A tryptophan, with its broad ring set in a helix, is the most distinctive residue of this site on NT5C, the cytosolic type C deoxy (pyrimidine) 5' nucleotidase from Bacillota. The binder is a 68-residue miniprotein with two helices. All structures and outcomes here come from computed predictions of the interface, not from measurements.

Target sequence: MNVIFLDIDGVLMPLGSHEYLRSDAQALKAFYVSQDKRFEKVNAYDIAAVDLDWYPRASSYIRTLAEACHASIVLTSSWRIHRSLDTLKLLFSLHGLDRYLVDVTVDTGDKAEEIQLYLWGYPAIRRYVVIDDMDMRRSFRNHAVHVRDKYFNEENLKEAVSILLDTDSNTVVED

Starting binder: SEELLERQPELYQQLAEIGRRRRRRDRKGDEEHSRRERERLNRQDDAVVGALAVELKAVAEAYAAATQ

Each trial mutates the baseline, meaning the best design so far, and is compared with it. The first baseline is the starting binder, which has no reliable placement on the target.

## Trial 1: T67S

What happens when T67S removes a methyl group near the end of the binder's second helix?

Result: The modelled interface is essentially unchanged, and the baseline stays. Ser67 makes no consistent contact with the target, which may explain the indifference.

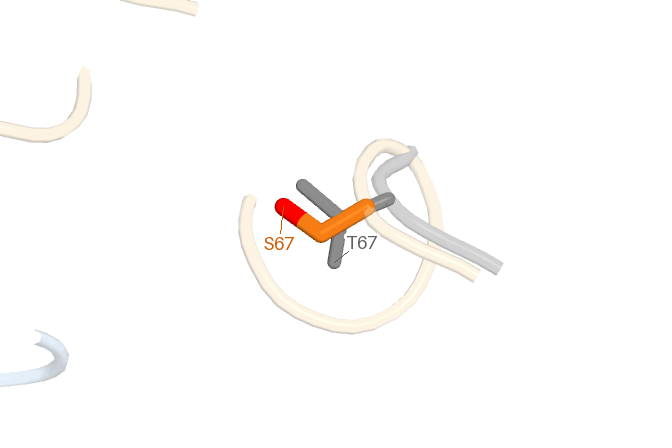
T67S, with no target residue near enough to draw; close-ups show the old side chain in gray, the new in orange and target residues in blue. Each close-up shows one of several predicted models, with close polar atoms joined by dashes; the text goes by what most predictions agree on, which may be fewer bonds.

## Trial 2: K57R

Does K57R, which exchanges one positive side chain for another in helix 2, make a difference?

Result: Predicted binding holds about level, so Lys57 remains. Neither design is placed firmly enough to compare contacts, though both residues are long and flexible.

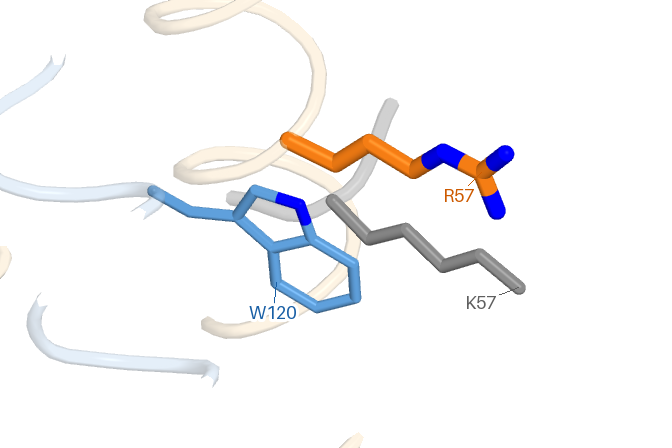
K57R beside the target's Trp120.

## Trial 3: A53L

How does helix 2 respond to a larger hydrophobic side chain, A53L?

Result: The variant is predicted to bind worse and is set aside. Leucine may need more room than is available, but there are no dependable contacts to confirm this.

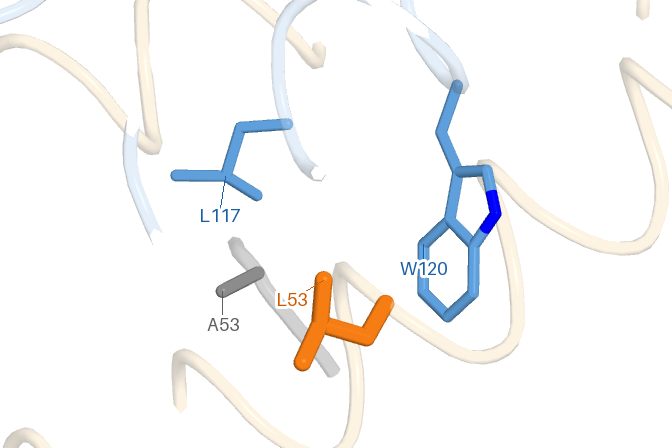
A53L with target residues Leu117 and Trp120.

## Trial 4: D26N

What follows when D26N removes a negative charge from helix 1?

Result: The modelled interface improves, and D26N joins the baseline. The binder now has a defined placement, yet Asn26 has no regular partner on the target, so direct contacts do not explain the gain.

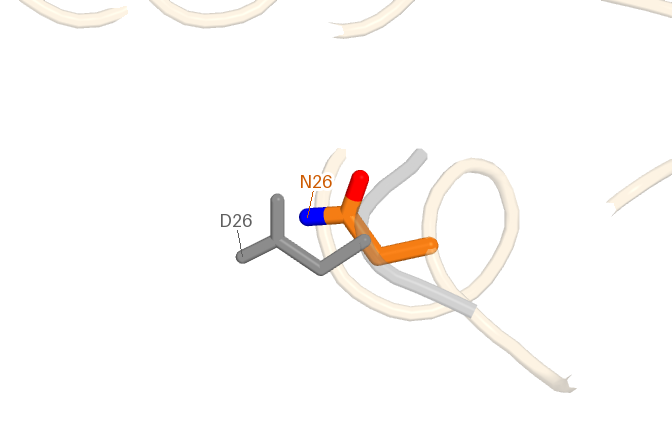
D26N, with no target residue close enough to show.

## Trial 5: A60F

What does an aromatic ring in helix 2, A60F, do?

Result: The modelled interface deteriorates sharply, and Ala60 stays. Its methyl group rests against the target's Trp120, whereas the variant has no settled placement. The fit there is probably too close for a phenyl ring.

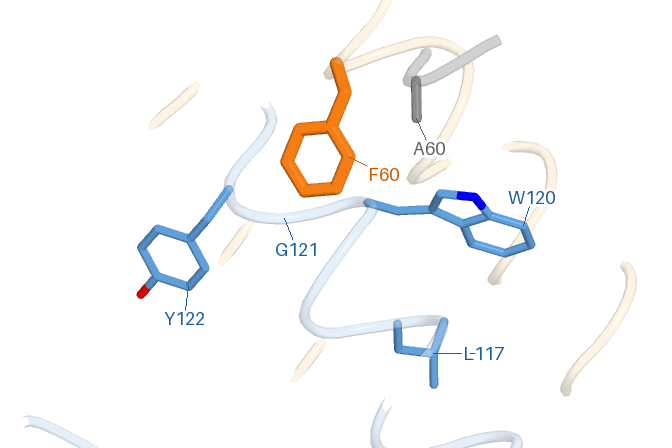
A60F among target residues Leu117, Trp120, Gly121 and Tyr122.

## Trial 6: K57L

How does K57L, trading a charged side chain for a hydrophobic one, fare?

Result: It is predicted to bind worse and is dropped. In the baseline, Lys57 lies against the target's Trp120; with leucine, the binder's position becomes uncertain. A long chain with a positive tip may suit that ring better than a branched hydrocarbon, consistent with the earlier tolerance of arginine.

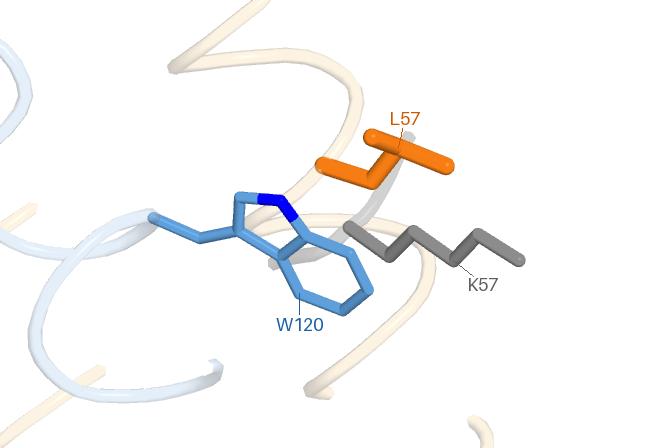
K57L next to the target's Trp120.

## Trial 7: K57I

And K57I, which branches closer to the backbone?

Result: Predicted binding is far worse, so Lys57 is kept. The binder no longer docks reliably, leaving no clear replacement for lysine's contact with the target's Trp120. Like leucine, isoleucine lacks reach and charge, and its branching may also sit less comfortably in the helix.

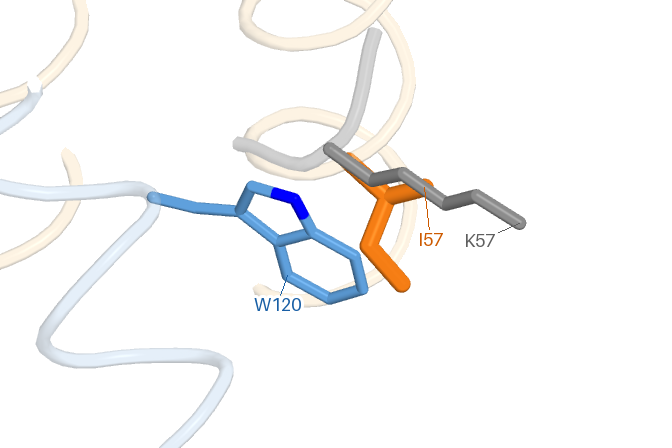
K57I next to the target's Trp120.

## Trial 8: Y12P

What is the effect of putting proline into helix 1 with Y12P?

Result: The modelled interface deteriorates greatly, and the baseline stands. Tyr12 hydrogen-bonds to the backbone of the target's Val106 and nestles among Val106, Leu117, Tyr118, Gly121 and Tyr122. The variant cannot be placed with confidence, probably because proline cannot fill that space and may distort the helix.

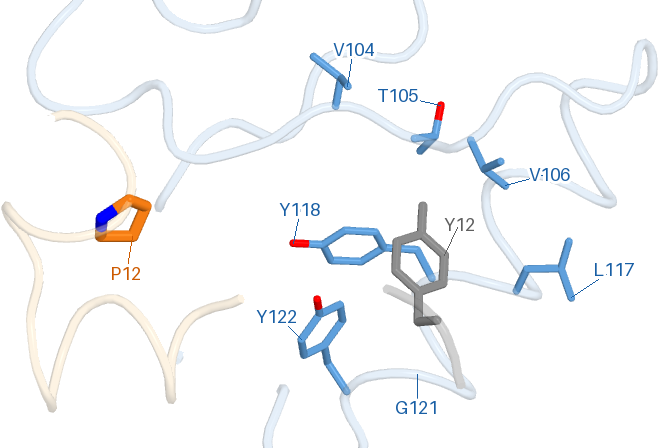
Y12P laid onto the earlier design's pose, with target residues including Val106, Leu117, Tyr118 and Tyr122.

## Trial 9: Y12L and V49H

What comes of pairing Y12L in helix 1 with V49H in helix 2?

Result: The pair is predicted to bind far worse, and neither mutation is kept. Val49 only grazes the target's Thr108 in the baseline, while Tyr12 is extensively engaged. Losing the ring and hydroxyl could explain why the variant finds no clear position, but the two mutations are not tested separately.

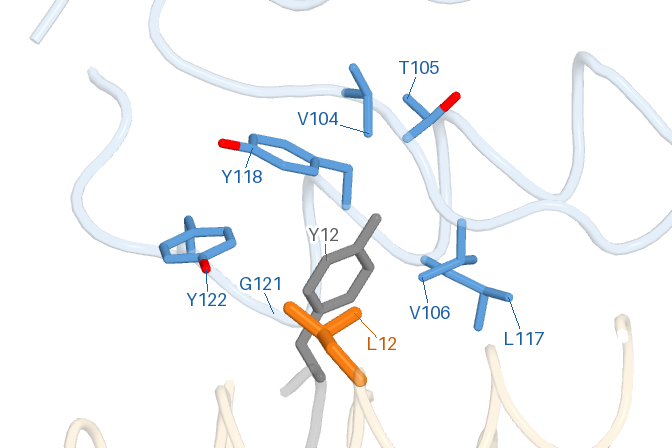
Y12L with target residues including Val106, Leu117, Tyr118 and Tyr122.

## Trial 10: L56W

How does the design change when L56W enlarges a hydrophobic residue in helix 2?

Result: A large deterioration of the modelled interface leaves Leu56 in place. Leucine fits against the target's Leu117, Trp120 and Gly121, while the tryptophan variant has no dependable pose. Its rigid double ring is probably too bulky to lie against this helix.

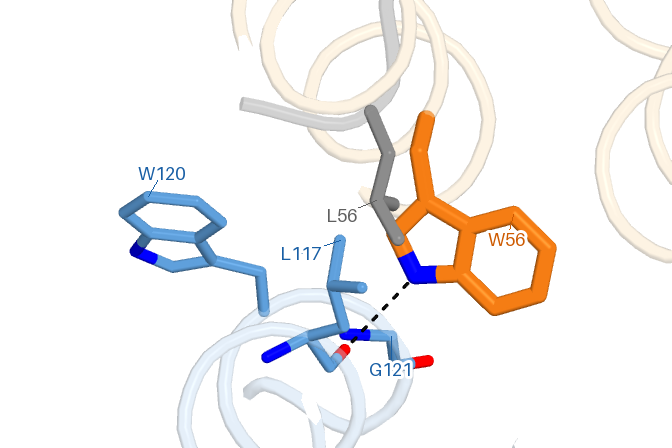
L56W with target residues Leu117, Trp120 and Gly121.

## Trial 11: Y12W and A60I

What if both helices gain bulk, through Y12W and A60I?

Result: This variant is predicted to bind much worse, and both mutations are discarded. They alter Tyr12's contact with the patch around the target's Val106 and Ala60's contact with Trp120, and the placement becomes unreliable. Crowding at either position could be responsible.

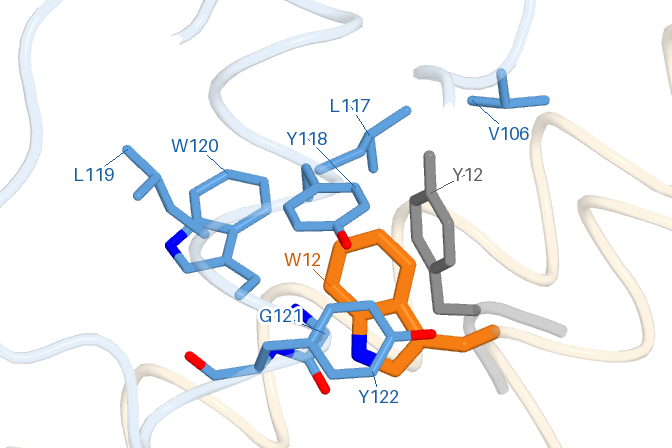
Y12W laid onto the earlier design's pose, with target residues including Val106, Tyr118, Trp120 and Tyr122.

## Trial 12: L15M

What does an unbranched hydrophobic side chain in helix 1, L15M, bring about?

Result: The modelled interface improves greatly, and L15M is carried forward with D26N. Leu15 only brushes the target's Val106 and Leu117, whereas Met15 settles against Leu117, perhaps because its flexible chain reaches farther. The binder's Ala53 now meets Leu117 too, and its Gln8 trades packing against the target's Trp120 for a hydrogen bond to that residue's backbone.

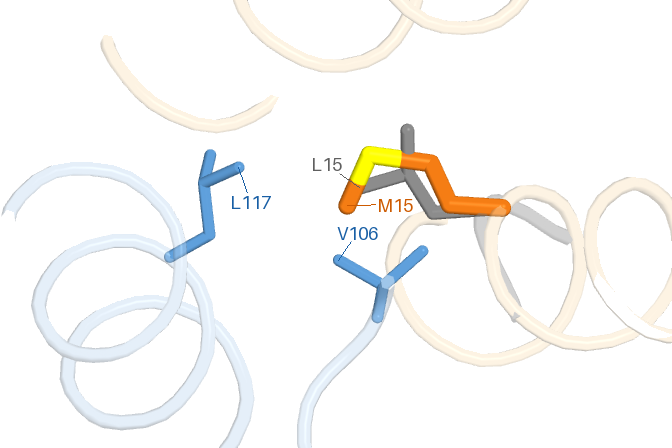
L15M with target residues Val106 and Leu117.

## Trial 13: R27K

In the loop between the binder's helices, what happens when R27K changes the side chain but keeps its charge?

Result: Predicted binding becomes much worse, so the baseline is unchanged. Arg27 hydrogen-bonds to the backbone of the target's His82, and the lysine variant lacks a well-defined pose. Positive charge alone seems insufficient; the geometry of the hydrogen-bonding group may matter more.

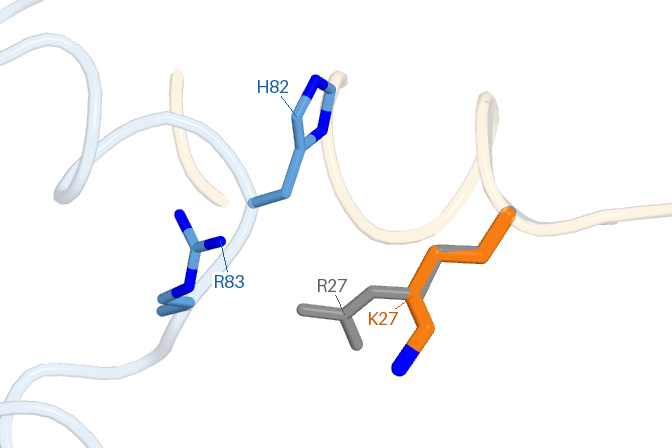
R27K laid onto the earlier design's pose, near the target's His82 and Arg83.

## Trial 14: R27D

How does a short, negative side chain, R27D, behave there?

Result: The modelled interface deteriorates severely, and the mutation is rejected. Arginine's bond to the target's His82 is given up, and no trustworthy placement emerges. Aspartate may be too short to reach a partner.

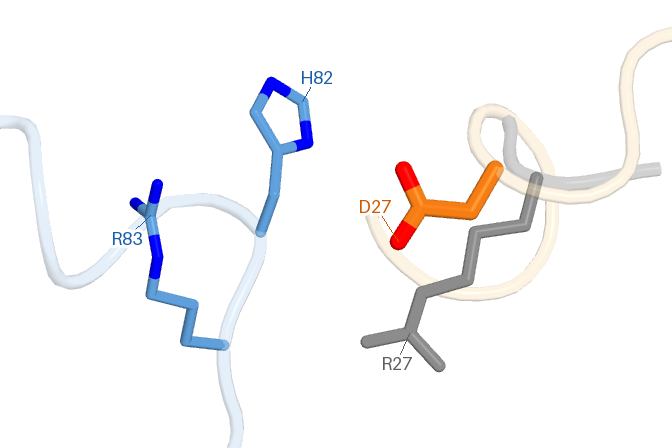
R27D laid onto the earlier design's pose, near the target's His82 and Arg83.

## Trial 15: P9R and A53I

What do P9R in helix 1 and A53I in helix 2 do together?

Result: The design is predicted to bind far worse, and neither is adopted. In the baseline, Pro9 touches the target's Tyr122 and Ala53 touches its Leu117; the variant's position is unresolved. Crowding at position 53 would agree with A53L, but P9R could also account for the loss.

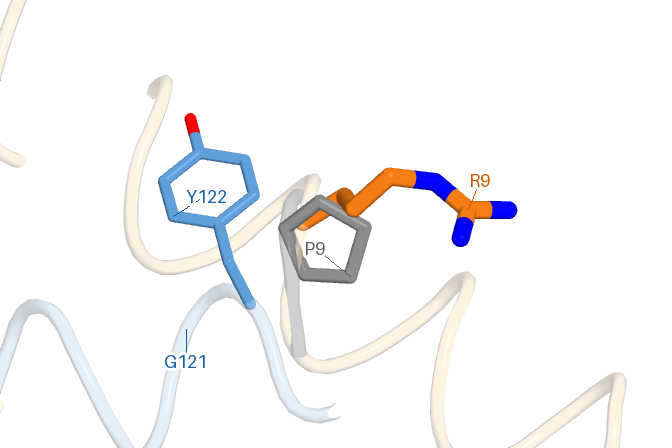
P9R laid onto the earlier design's pose, with the target's Gly121 and Tyr122.

## Trial 16: L5F and R27E

What happens with L5F in helix 1 and R27E in the loop?

Result: The pair is predicted to bind far better and enters the baseline. Phe5 lies against the target's Pro123, as leucine does. In place of arginine's bond to His82, Glu27 rests on the target's Ser84 and hydrogen-bonds to its backbone, its side chain and Thr87. A carboxylate suits these amide and hydroxyl donors, and glutamate may span a gap that aspartate cannot.

Elsewhere, the binder's Pro9, Met15 and Arg23 gain packing against the target's Pro123, Val106 and Arg83, respectively. Its Gln8 loses the bond to Trp120 and contact with Gly121 and Pro123. Because the mutations arrive together, neither can take the credit alone.

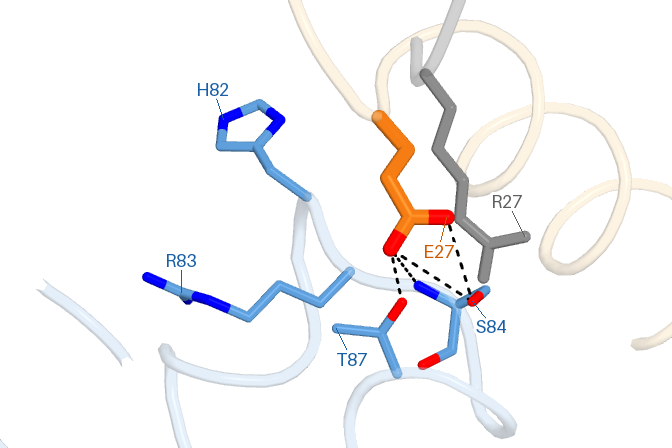
R27E, with the old binder laid onto the new pose beside the target's His82, Arg83, Ser84 and Thr87.

## What this target wants

The best design overall carries L5F, L15M, D26N and R27E. It has a confidently modelled interface and is predicted to bind far better than the start.

Final binder: SEELFERQPELYQQMAEIGRRRRRRNEKGDEEHSRRERERLNRQDDAVVGALAVELKAVAEAYAAATQ

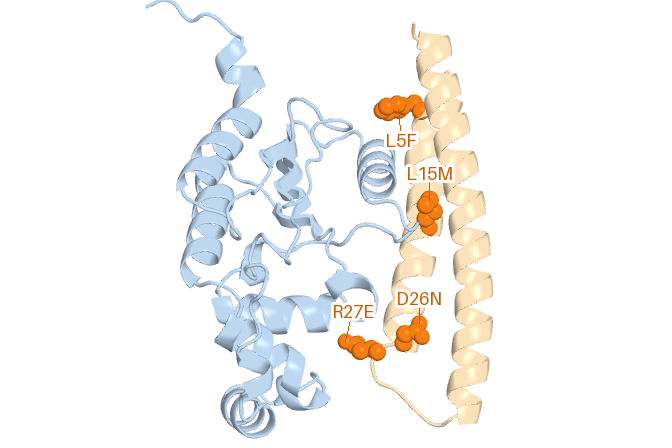
The whole final complex, with the target in pale blue, the binder in pale orange and side chains that differ from the start as orange spheres.

The predictions favor close packing around the target's stretch from Leu117 to Pro123. On binder helix 1, they favor tyrosine at 12, against Val106, Leu117 and the neighboring tyrosines, and flexible methionine at 15, which ends up against Val106. Phe5 and Pro9 cover the target's Pro123, and Gln13 hydrogen-bonds to its Tyr122, though these binder residues are not tested individually.

On helix 2, the preferred surface against the target's Leu117 and Trp120 has small alanines at 53 and 60, leucine at 56 and a long, positive side chain at 57. Around the loop, the predictions favor neutral asparagine at 26 and, in combination with Phe5, glutamate at 27 reaching the target's Ser84 and Thr87.

They argue against replacing Tyr12, adding bulk at 53, 56 or 60, putting a branched hydrophobic residue at 57, or using lysine or aspartate at 27.